# Substitutions in a minibinder against NicS

The target is the bacterial HTH-type transcriptional repressor NicS.

Target sequence: MKAAAPAQATEEKPKQKRDPVRTKARILNSATQEFSRHGLGGARVERITKRAGANKRMLYYYFGGKELLFVAVLEKAYEDFGNAQRELHLDEFTPVEAMRRLMAFLWDYFLDNPEFIRLLNSENLHQAKHLKRSTRVHELASHILAILGGVVRRGQAEGVFRPDVDINQLYITVTGLGYFYLSNRYTLSTLLAMDMLAPDARSARLAHITEVVVAYLTADRA

Starting binder sequence: SMKALLKELNELADEILQFYRDNDMEDEEAEAEADAMLEELEKKQLELYEAMVAGDEEAAEAYFEFQKSAKEKHDKHLAEEEQ

Modelled complex:
Amino acid sequence: MKAAAPAQATEEKPKQKRDPVRTKARILNSATQEFSRHGLGGARVERITKRAGANKRMLYYYFGGKELLFVAVLEKAYEDFGNAQRELHLDEFTPVEAMRRLMAFLWDYFLDNPEFIRLLNSENLHQAKHLKRSTRVHELASHILAILGGVVRRGQAEGVFRPDVDINQLYITVTGLGYFYLSNRYTLSTLLAMDMLAPDARSARLAHITEVVVAYLTADRA
Amino acid sequence: SMKALLKELNELADEILQFYRDNDMEDEEAEAEADAMLEELEKKQLELYEAMVAGDEEAAEAYFEFQKSAKEKHDKHLAEEEQ
Repeated sequence: MKAAAPAQATEEKPKQKRDPVRTKARILNSATQEFSRHGLGGARVERITKRAGANKRMLYYYFGGKELLFVAVLEKAYEDFGNAQRELHLDEFTPVEAMRRLMAFLWDYFLDNPEFIRLLNSENLHQAKHLKRSTRVHELASHILAILGGVVRRGQAEGVFRPDVDINQLYITVTGLGYFYLSNRYTLSTLLAMDMLAPDARSARLAHITEVVVAYLTADRA
Repeated sequence: SMKALLKELNELADEILQFYRDNDMEDEEAEAEADAMLEELEKKQLELYEAMVAGDEEAAEAYFEFQKSAKEKHDKHLAEEEQ
């Protein structure tokens, strides 16, 4: 009984030292694709693990199950978004140019990361109940707002931007102008008879939303 | 009831963690048994999730109570692993 099948078919595979960082990253990336496509309820652990080259035990070991993995995916998505913003080095530019660069960054980020839009839409259907239970989200949100606030405060100090700016309202406006165009592009395309993602349409949208934000911030500034 | 399902979920989560402590997961038979327990856990969590989405407030309470307890169990497990 003992000697039979396993030994002859293949020798034992060499044991490899696991790299937890790489394994967690593969599972997170696979889970992001699965949750963004199928939502939390429709997501299947089997598809996640197969794409990641992992198994259910690894998923459970690193993340504690599908629902906790969904929270980790949301946290990673916000962390990646915040980290990408830090790479802009906005302090090196005038306040107006810094805002133009931030607008272009947000636009490009949403274009290049449609899974982020889908994850946010999906979690809003849950009234953000999973996101609210993340202690890390509050930290991540403060980083994102600090970048915008820093540019605004510098422009105000230099006399370029209006003094009466509500940072939360500006954050919603700045992110929302690109987000809505992309998240709602199918209904907008139908209503406007427009190819929303044609290169000239994309360029025109970025130019328009940047003009709106800069005009607001520089209103009453000569 | 949703309280009974929550109790079953917590017990199964504890059983899975104990199974991992007691067994070599490179053993193909042990791995298959762990997978079966995880599939059962996922099925029961899906029951809570679907009931919550359908508007059952008791299911919603149980769903997030289990998420909280599962996180606590998992955080403790990871802390022990770093030893």

All structures and effects on binding described here are computational predictions, not laboratory measurements.

## Trial 1: E39W and Y63Q

Together, E39W and Y63Q lower predicted affinity, so the starting sequence remains the working design. Binder Tyr63 normally lies against target Glu67 and His130 and hydrogen-bonds to the histidine, while binder Glu39 only grazes target Lys56. The variant cannot be placed reliably; losing the tyrosine ring or adding a bulky tryptophan could be responsible.

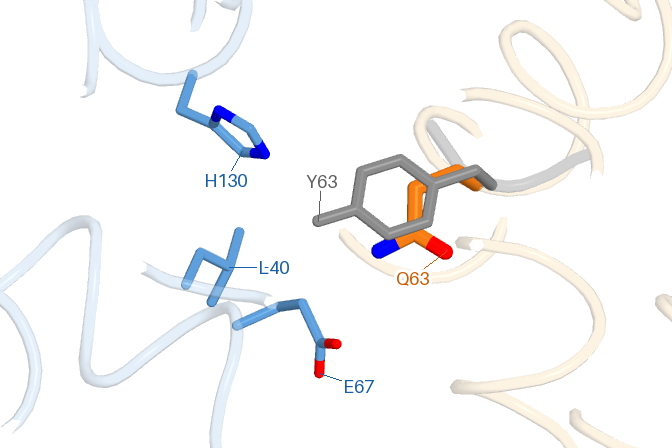
Y63Q laid onto the earlier pose, with the old side chain gray, the new one orange and target Leu40, Glu67 and His130 blue. The close-ups each come from a single predicted structure, whose polar contacts are dashed; the text counts only contacts that most of the models share.

## Trial 2: Q45E and L78V

The variant carrying Q45E and L78V ranks worse and is set aside. Binder Gln45 hydrogen-bonds to target Glu67, and binder Leu78 lightly touches target Tyr61. The new contacts are uncertain, but glutamate lacks the amide's hydrogen-bond donor and would plausibly repel the target's acid.

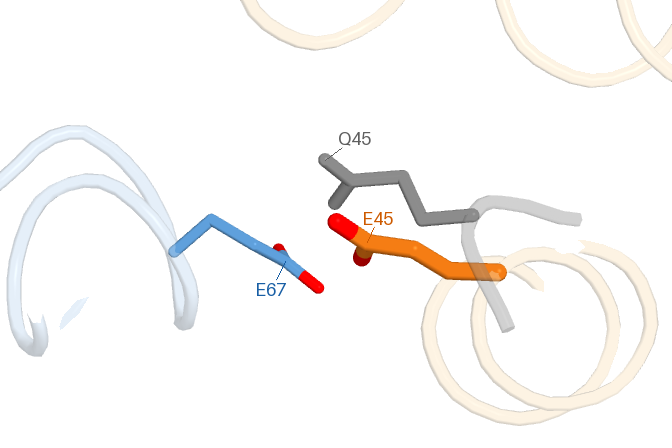
Binder substitution Q45E beside target Glu67.

## Trial 3: I16V and Y49N

Combining I16V with Y49N is expected to reduce affinity, and neither is kept. Binder Ile16 rests on target Tyr60, while binder Tyr49 covers target Leu40, Gly41 and His126, hydrogen-bonding to the last. Both replacements are smaller and may leave these surfaces uncovered, although no dependable pose confirms this.

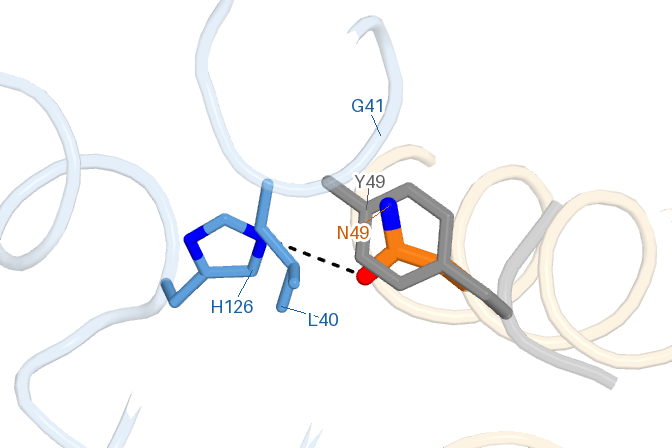
Y49N with target Leu40, Gly41 and His126.

## Trial 4: E31D, E42D and Y63K

With E31D, E42D and Y63K, the modelled interaction gets weaker, and the working design stands. Binder Glu31 hydrogen-bonds to target Asn55, and binder Glu42 contacts target Val45. The variant's geometry is unresolved, but the shorter aspartates may not reach these partners, and lysine lacks the flat ring that meets target His130.

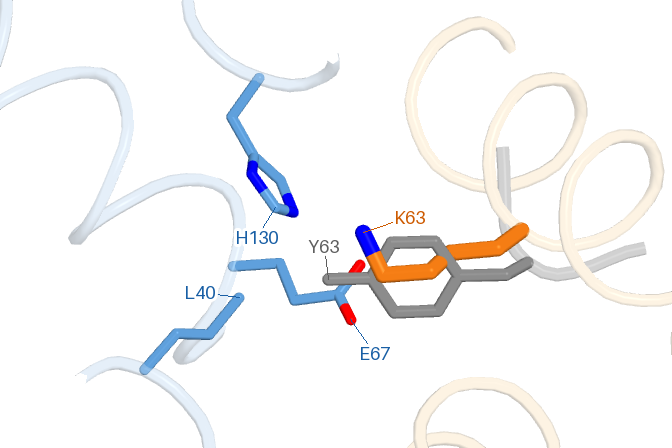
Y63K near target Leu40, Glu67 and His130.

## Trial 5: D35K, Y63H and F64R

D35K, Y63H and F64R give lower predicted affinity and are discarded. Binder Asp35 sits against target Lys56, and binder Phe64 against target Lys129, His130 and Arg133. No trustworthy arrangement emerges for the variant. Positive charges beside these basic residues may be repelled, though the loss of binder Tyr63 could also contribute.

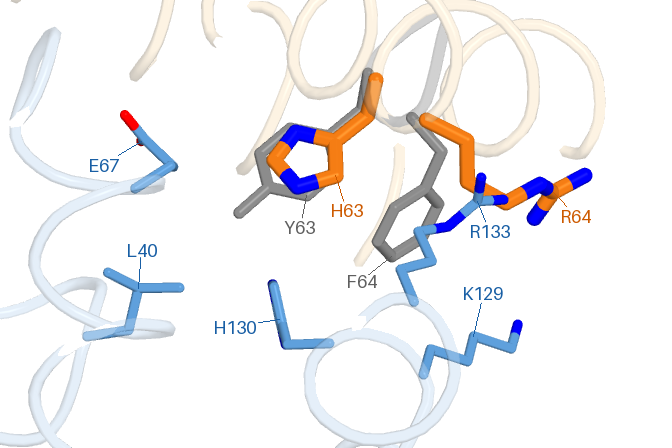
Y63H and F64R overlaid on the earlier pose, with target Leu40, Glu67, Lys129, His130 and Arg133.

## Trial 6: Y20E, Y63H and E81M

The combination of Y20E, Y63H and E81M ranks worse and is not adopted. Binder Tyr20 lies against target Arg57 and Tyr60, and binder Glu81 against target Tyr61. Removing the tyrosines at binder positions 20 and 63 probably costs packing, but the new complex is too uncertain to interpret.

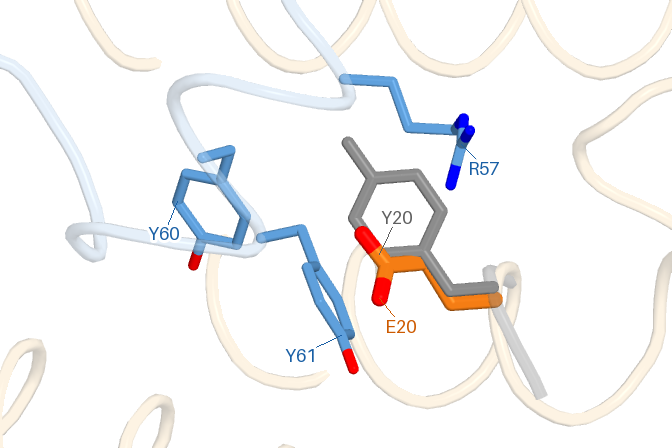
Y20E superimposed on the earlier pose, with target Arg57, Tyr60 and Tyr61.

## Trial 7: Y20I and F64L

Y20I and F64L are jointly expected to enhance affinity, and both enter the working design. Binder Ile20 keeps the contact with target Arg57 but not Tyr60. Binder Leu64 retains only target Lys129, which binder Met52 now also touches. Both positions stay hydrophobic, yet their reduced contacts do not readily explain the gain.

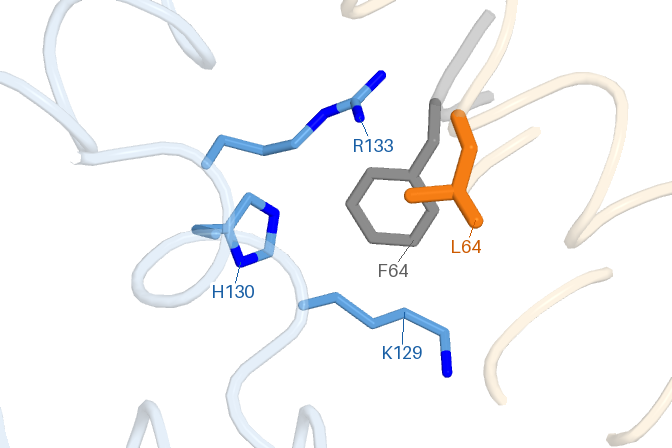
F64L facing target Lys129, His130 and Arg133.

## Trial 8: Q45E

Q45E alone makes predicted affinity far lower, so glutamine stays. Binder Gln45 only brushes target Glu67 in the working design, yet the variant has no reliable binding mode. Because glutamine and glutamate are almost the same size, repulsion between the two acids is the likeliest cause.

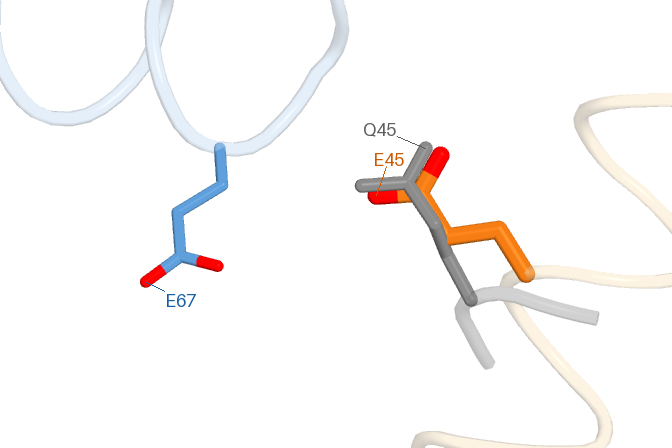
Q45E on the binder, shown with target Glu67.

## Trial 9: Y63K, Q67A and H74F

With Y63K, Q67A and H74F, the design ranks far worse, and all three are dropped. Binder Gln67 hydrogen-bonds to target Glu67 and Arg133. Binder His74 hydrogen-bonds to the backbone of target Tyr61 and Gly64 while resting on target Phe63 and Gly64. The variant's placement is unclear, but alanine and phenylalanine side chains cannot form such bonds, and the ring of binder Tyr63 is lost too.

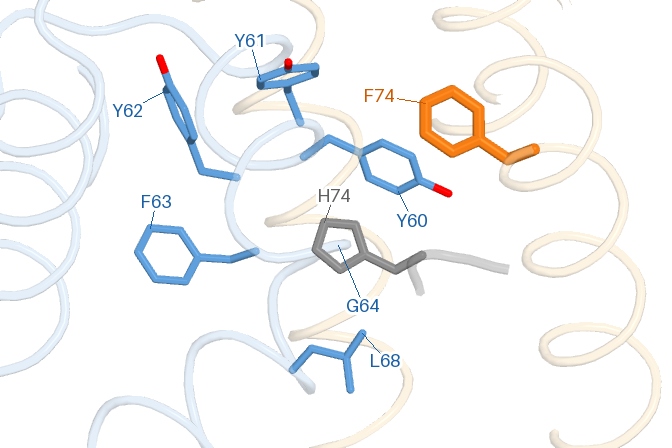
H74F laid onto the earlier pose, with target Tyr60 through Gly64 and Leu68.

## Trial 10: M25L and Y63F

After M25L and Y63F, the modelled interaction gets much weaker, leaving the working design unchanged. Binder Met25, in a loop, contacts target Arg57. Phenylalanine preserves the ring of binder Tyr63 but lacks the hydroxyl for bonding to target His130. Without a credible pose, either that loss or the branched leucine could be the cause.

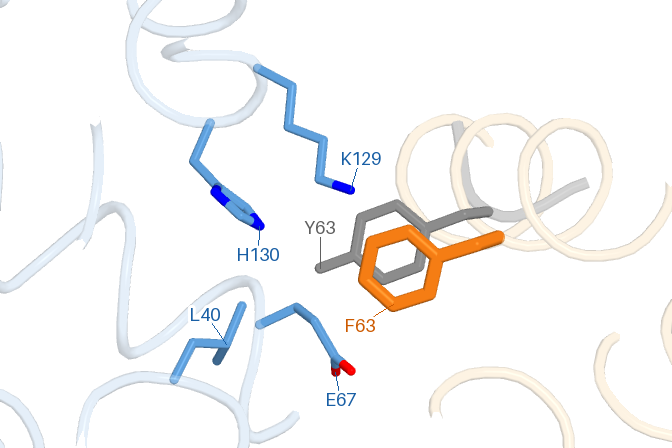
Y63F among target Leu40, Glu67, Lys129 and His130.

## Trial 11: L38W and E39H

L38W with E39H is expected to reduce affinity sharply, and the pair is rejected. Binder Leu38 fits against target Lys56, Arg57 and Tyr60, and binder Glu39 forms a salt bridge with that lysine. The new contacts cannot be assigned, but tryptophan may crowd the site, and histidine removes the negative charge.

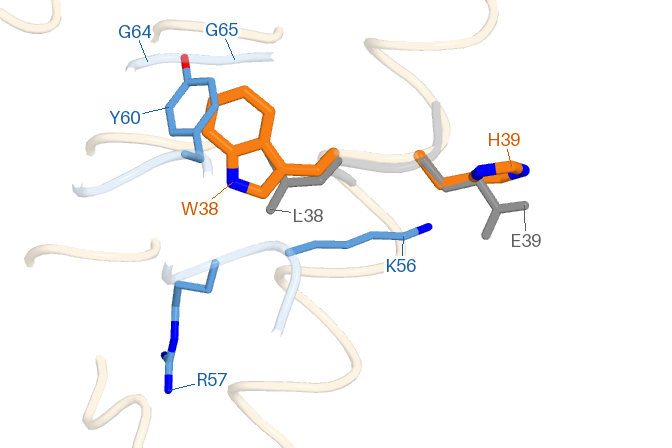
L38W and E39H overlaid on the earlier pose, with target Lys56, Arg57, Tyr60, Gly64 and Gly65.

## Trial 12: Y63K and L78V

For Y63K plus L78V, predicted affinity is much lower, and neither is carried forward. Binder Leu78 has only a marginal contact with target Tyr61, whereas binder Tyr63 engages target Glu67 and His130. The tyrosine is thus the more likely source of the loss, although it is not changed alone and the variant's pose is undetermined.

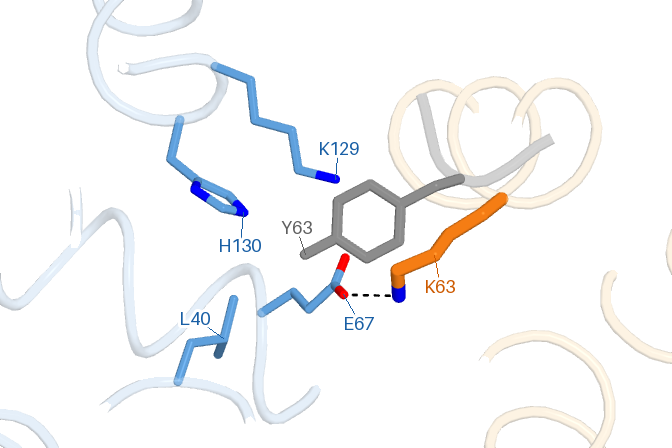
Y63K with target Leu40, Glu67, Lys129 and His130.

## Trial 13: H77F

H77F ranks better and joins the working design. At binder position 77, both histidine and phenylalanine lie against target Tyr61. As the partner is unchanged, the gain plausibly comes from a larger, less polar ring that suits the tyrosine's surface and sheds water more easily.

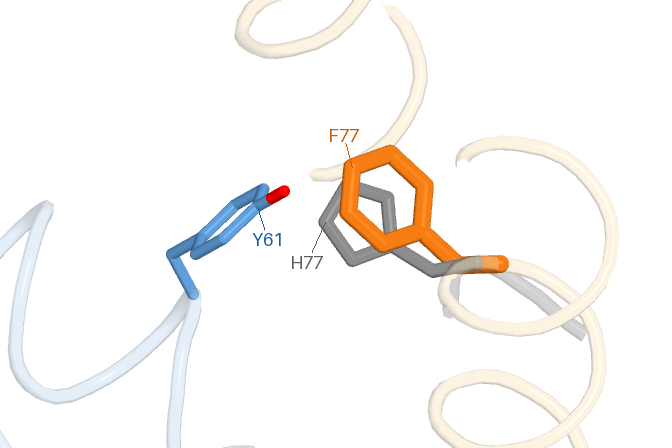
H77F next to target Tyr61.

## Trial 14: L64F and Q67L

With L64F and Q67L, the modelled interaction gets stronger, and both are retained. Restored binder Phe64 reaches target His130 and Arg133 as well as Lys129. Binder position 67 moves from target Arg133 to target Glu67 and Leu68, pairing leucine with leucine. Broader nonpolar packing may explain the gain, though neither substitution can be credited separately.

Elsewhere, binder Ile20 picks up target Tyr60 and binder Met52 leaves target Lys129. Binder Glu42 and Tyr63 lose hydrogen bonds to the target's Val45 backbone and Glu67, respectively.

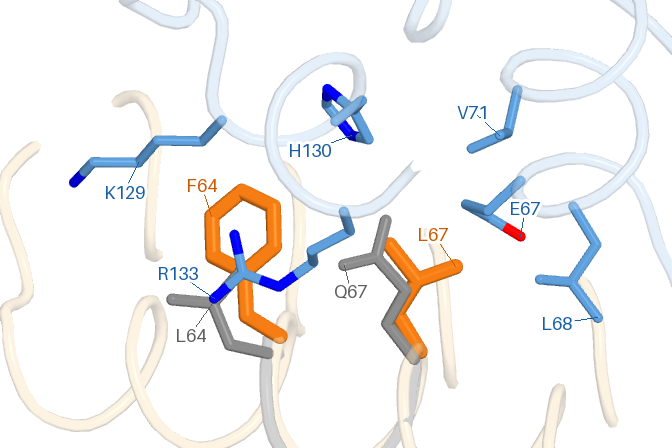
Q67L and L64F with target Glu67, Leu68, Val71, Lys129, His130 and Arg133.

## Trial 15: Q45V and H74F

Q45V and H74F together rank far worse and are not kept. Binder Gln45 hydrogen-bonds to target Glu67, and binder His74 to the backbone of target Tyr60, Tyr61 and Gly64. The variant cannot be positioned with confidence, but its nonpolar replacements would presumably leave these polar groups without partners.

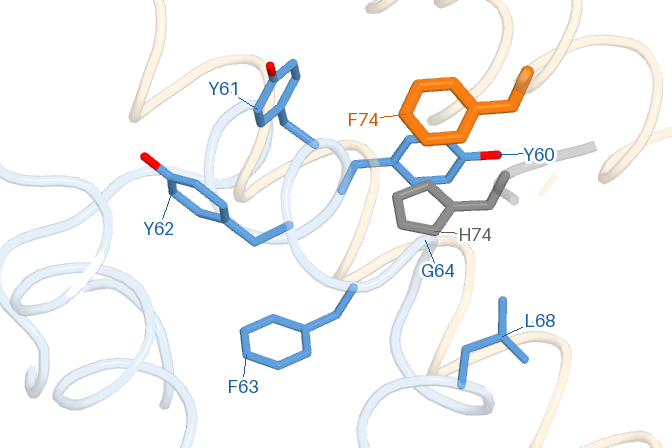
H74F superimposed on the earlier pose, beside target Tyr60 through Gly64 and Leu68.

## Trial 16: N23T, A60E and A79E

With N23T, A60E and A79E, predicted affinity is higher, and the working design takes all three. Where binder Asn23 scarcely reaches target Arg57, Thr23 hydrogen-bonds to it through both backbone and side chain. Binder Glu60 forms a salt bridge with target Lys129, whereas the alanine has no stable partner. Binder position 79 makes no lasting target contact in either form.

Binder His74 and Leu78 also gain packing with target Tyr62 and Tyr61, respectively, while binder Glu42 approaches the like-charged target Glu46. The new polar bonds are a plausible, though not isolated, source of the improvement.

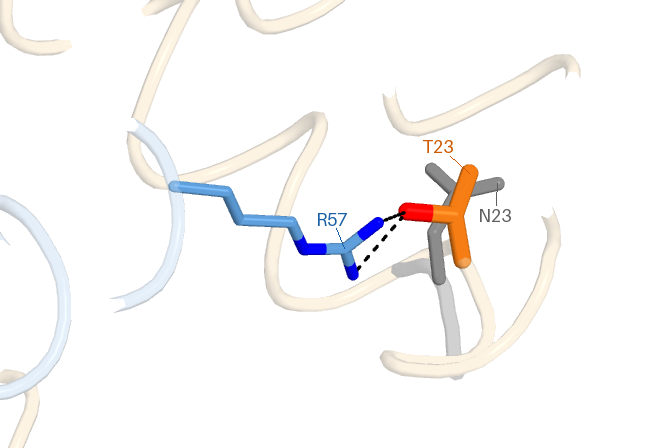
N23T beside target Arg57.

## Trial 17: I20F

I20F leaves predicted affinity essentially unchanged, so isoleucine is retained. Binder Ile20 contacts target Arg57 and Tyr60, with a backbone hydrogen bond to the arginine; phenylalanine loses that bond but adds target Tyr61. Binder Tyr49 and Glu81 gain hydrogen bonds to the target's Gly41 backbone and Tyr61, while binder Leu17 and Gln45 lose packing with target Tyr60 and Glu67. These exchanges may roughly cancel.

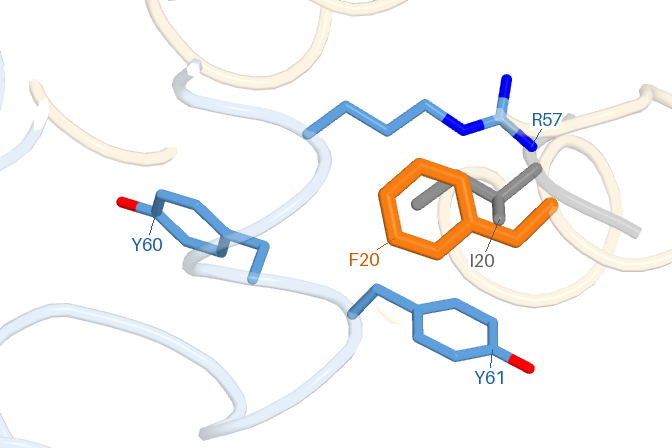
I20F with target Arg57, Tyr60 and Tyr61.

## Final design: Y20I, N23T, A60E, Q67L, H77F and A79E

The best design is that of trial 16. It ranks far better than the start, and its interface is predicted with confidence.

Final binder sequence: SMKALLKELNELADEILQFIRDTDMEDEEAEAEADAMLEELEKKQLELYEAMVAGDEEAEEAYFEFLKSAKEKHDKFLEEEEQ

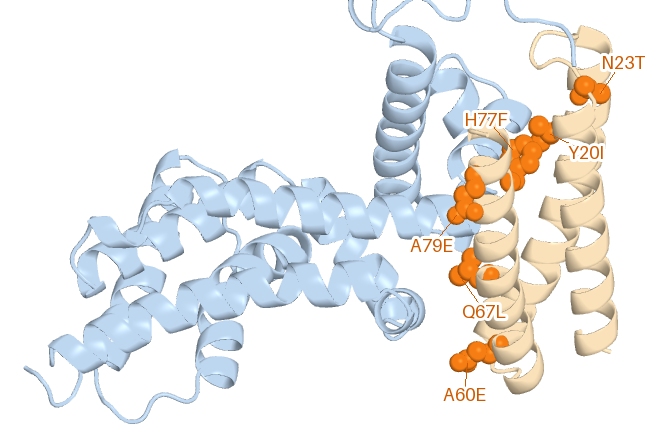
The final complex, with the target pale blue, the binder pale orange and side chains that differ from the start as orange spheres.

The predictions favor hydrophobic side chains around target Tyr60 and Tyr61: binder Ile16, Leu17 and Leu38, isoleucine or phenylalanine at position 20, and Phe77, whose benefit is shown on its own. Binder Phe64 and Leu67 extend the packing to target Lys129, His130, Arg133 and Leu68.

They also favor specific polar partners: binder Tyr49 and Tyr63 for target His126 and His130, neutral binder Gln45 for target Glu67, and binder His74 for the target backbone around Tyr61 and Gly64. Binder Thr23 and Glu60, introduced together, suit the basic target residues Arg57 and Lys129.

The clearest thing to avoid is glutamate at binder position 45. On the less certain evidence of combined substitutions, the predictions also disfavor replacing binder Tyr49, Tyr63 or His74, placing positive charge at binder positions 35 and 64, and introducing tryptophan at 38 or 39.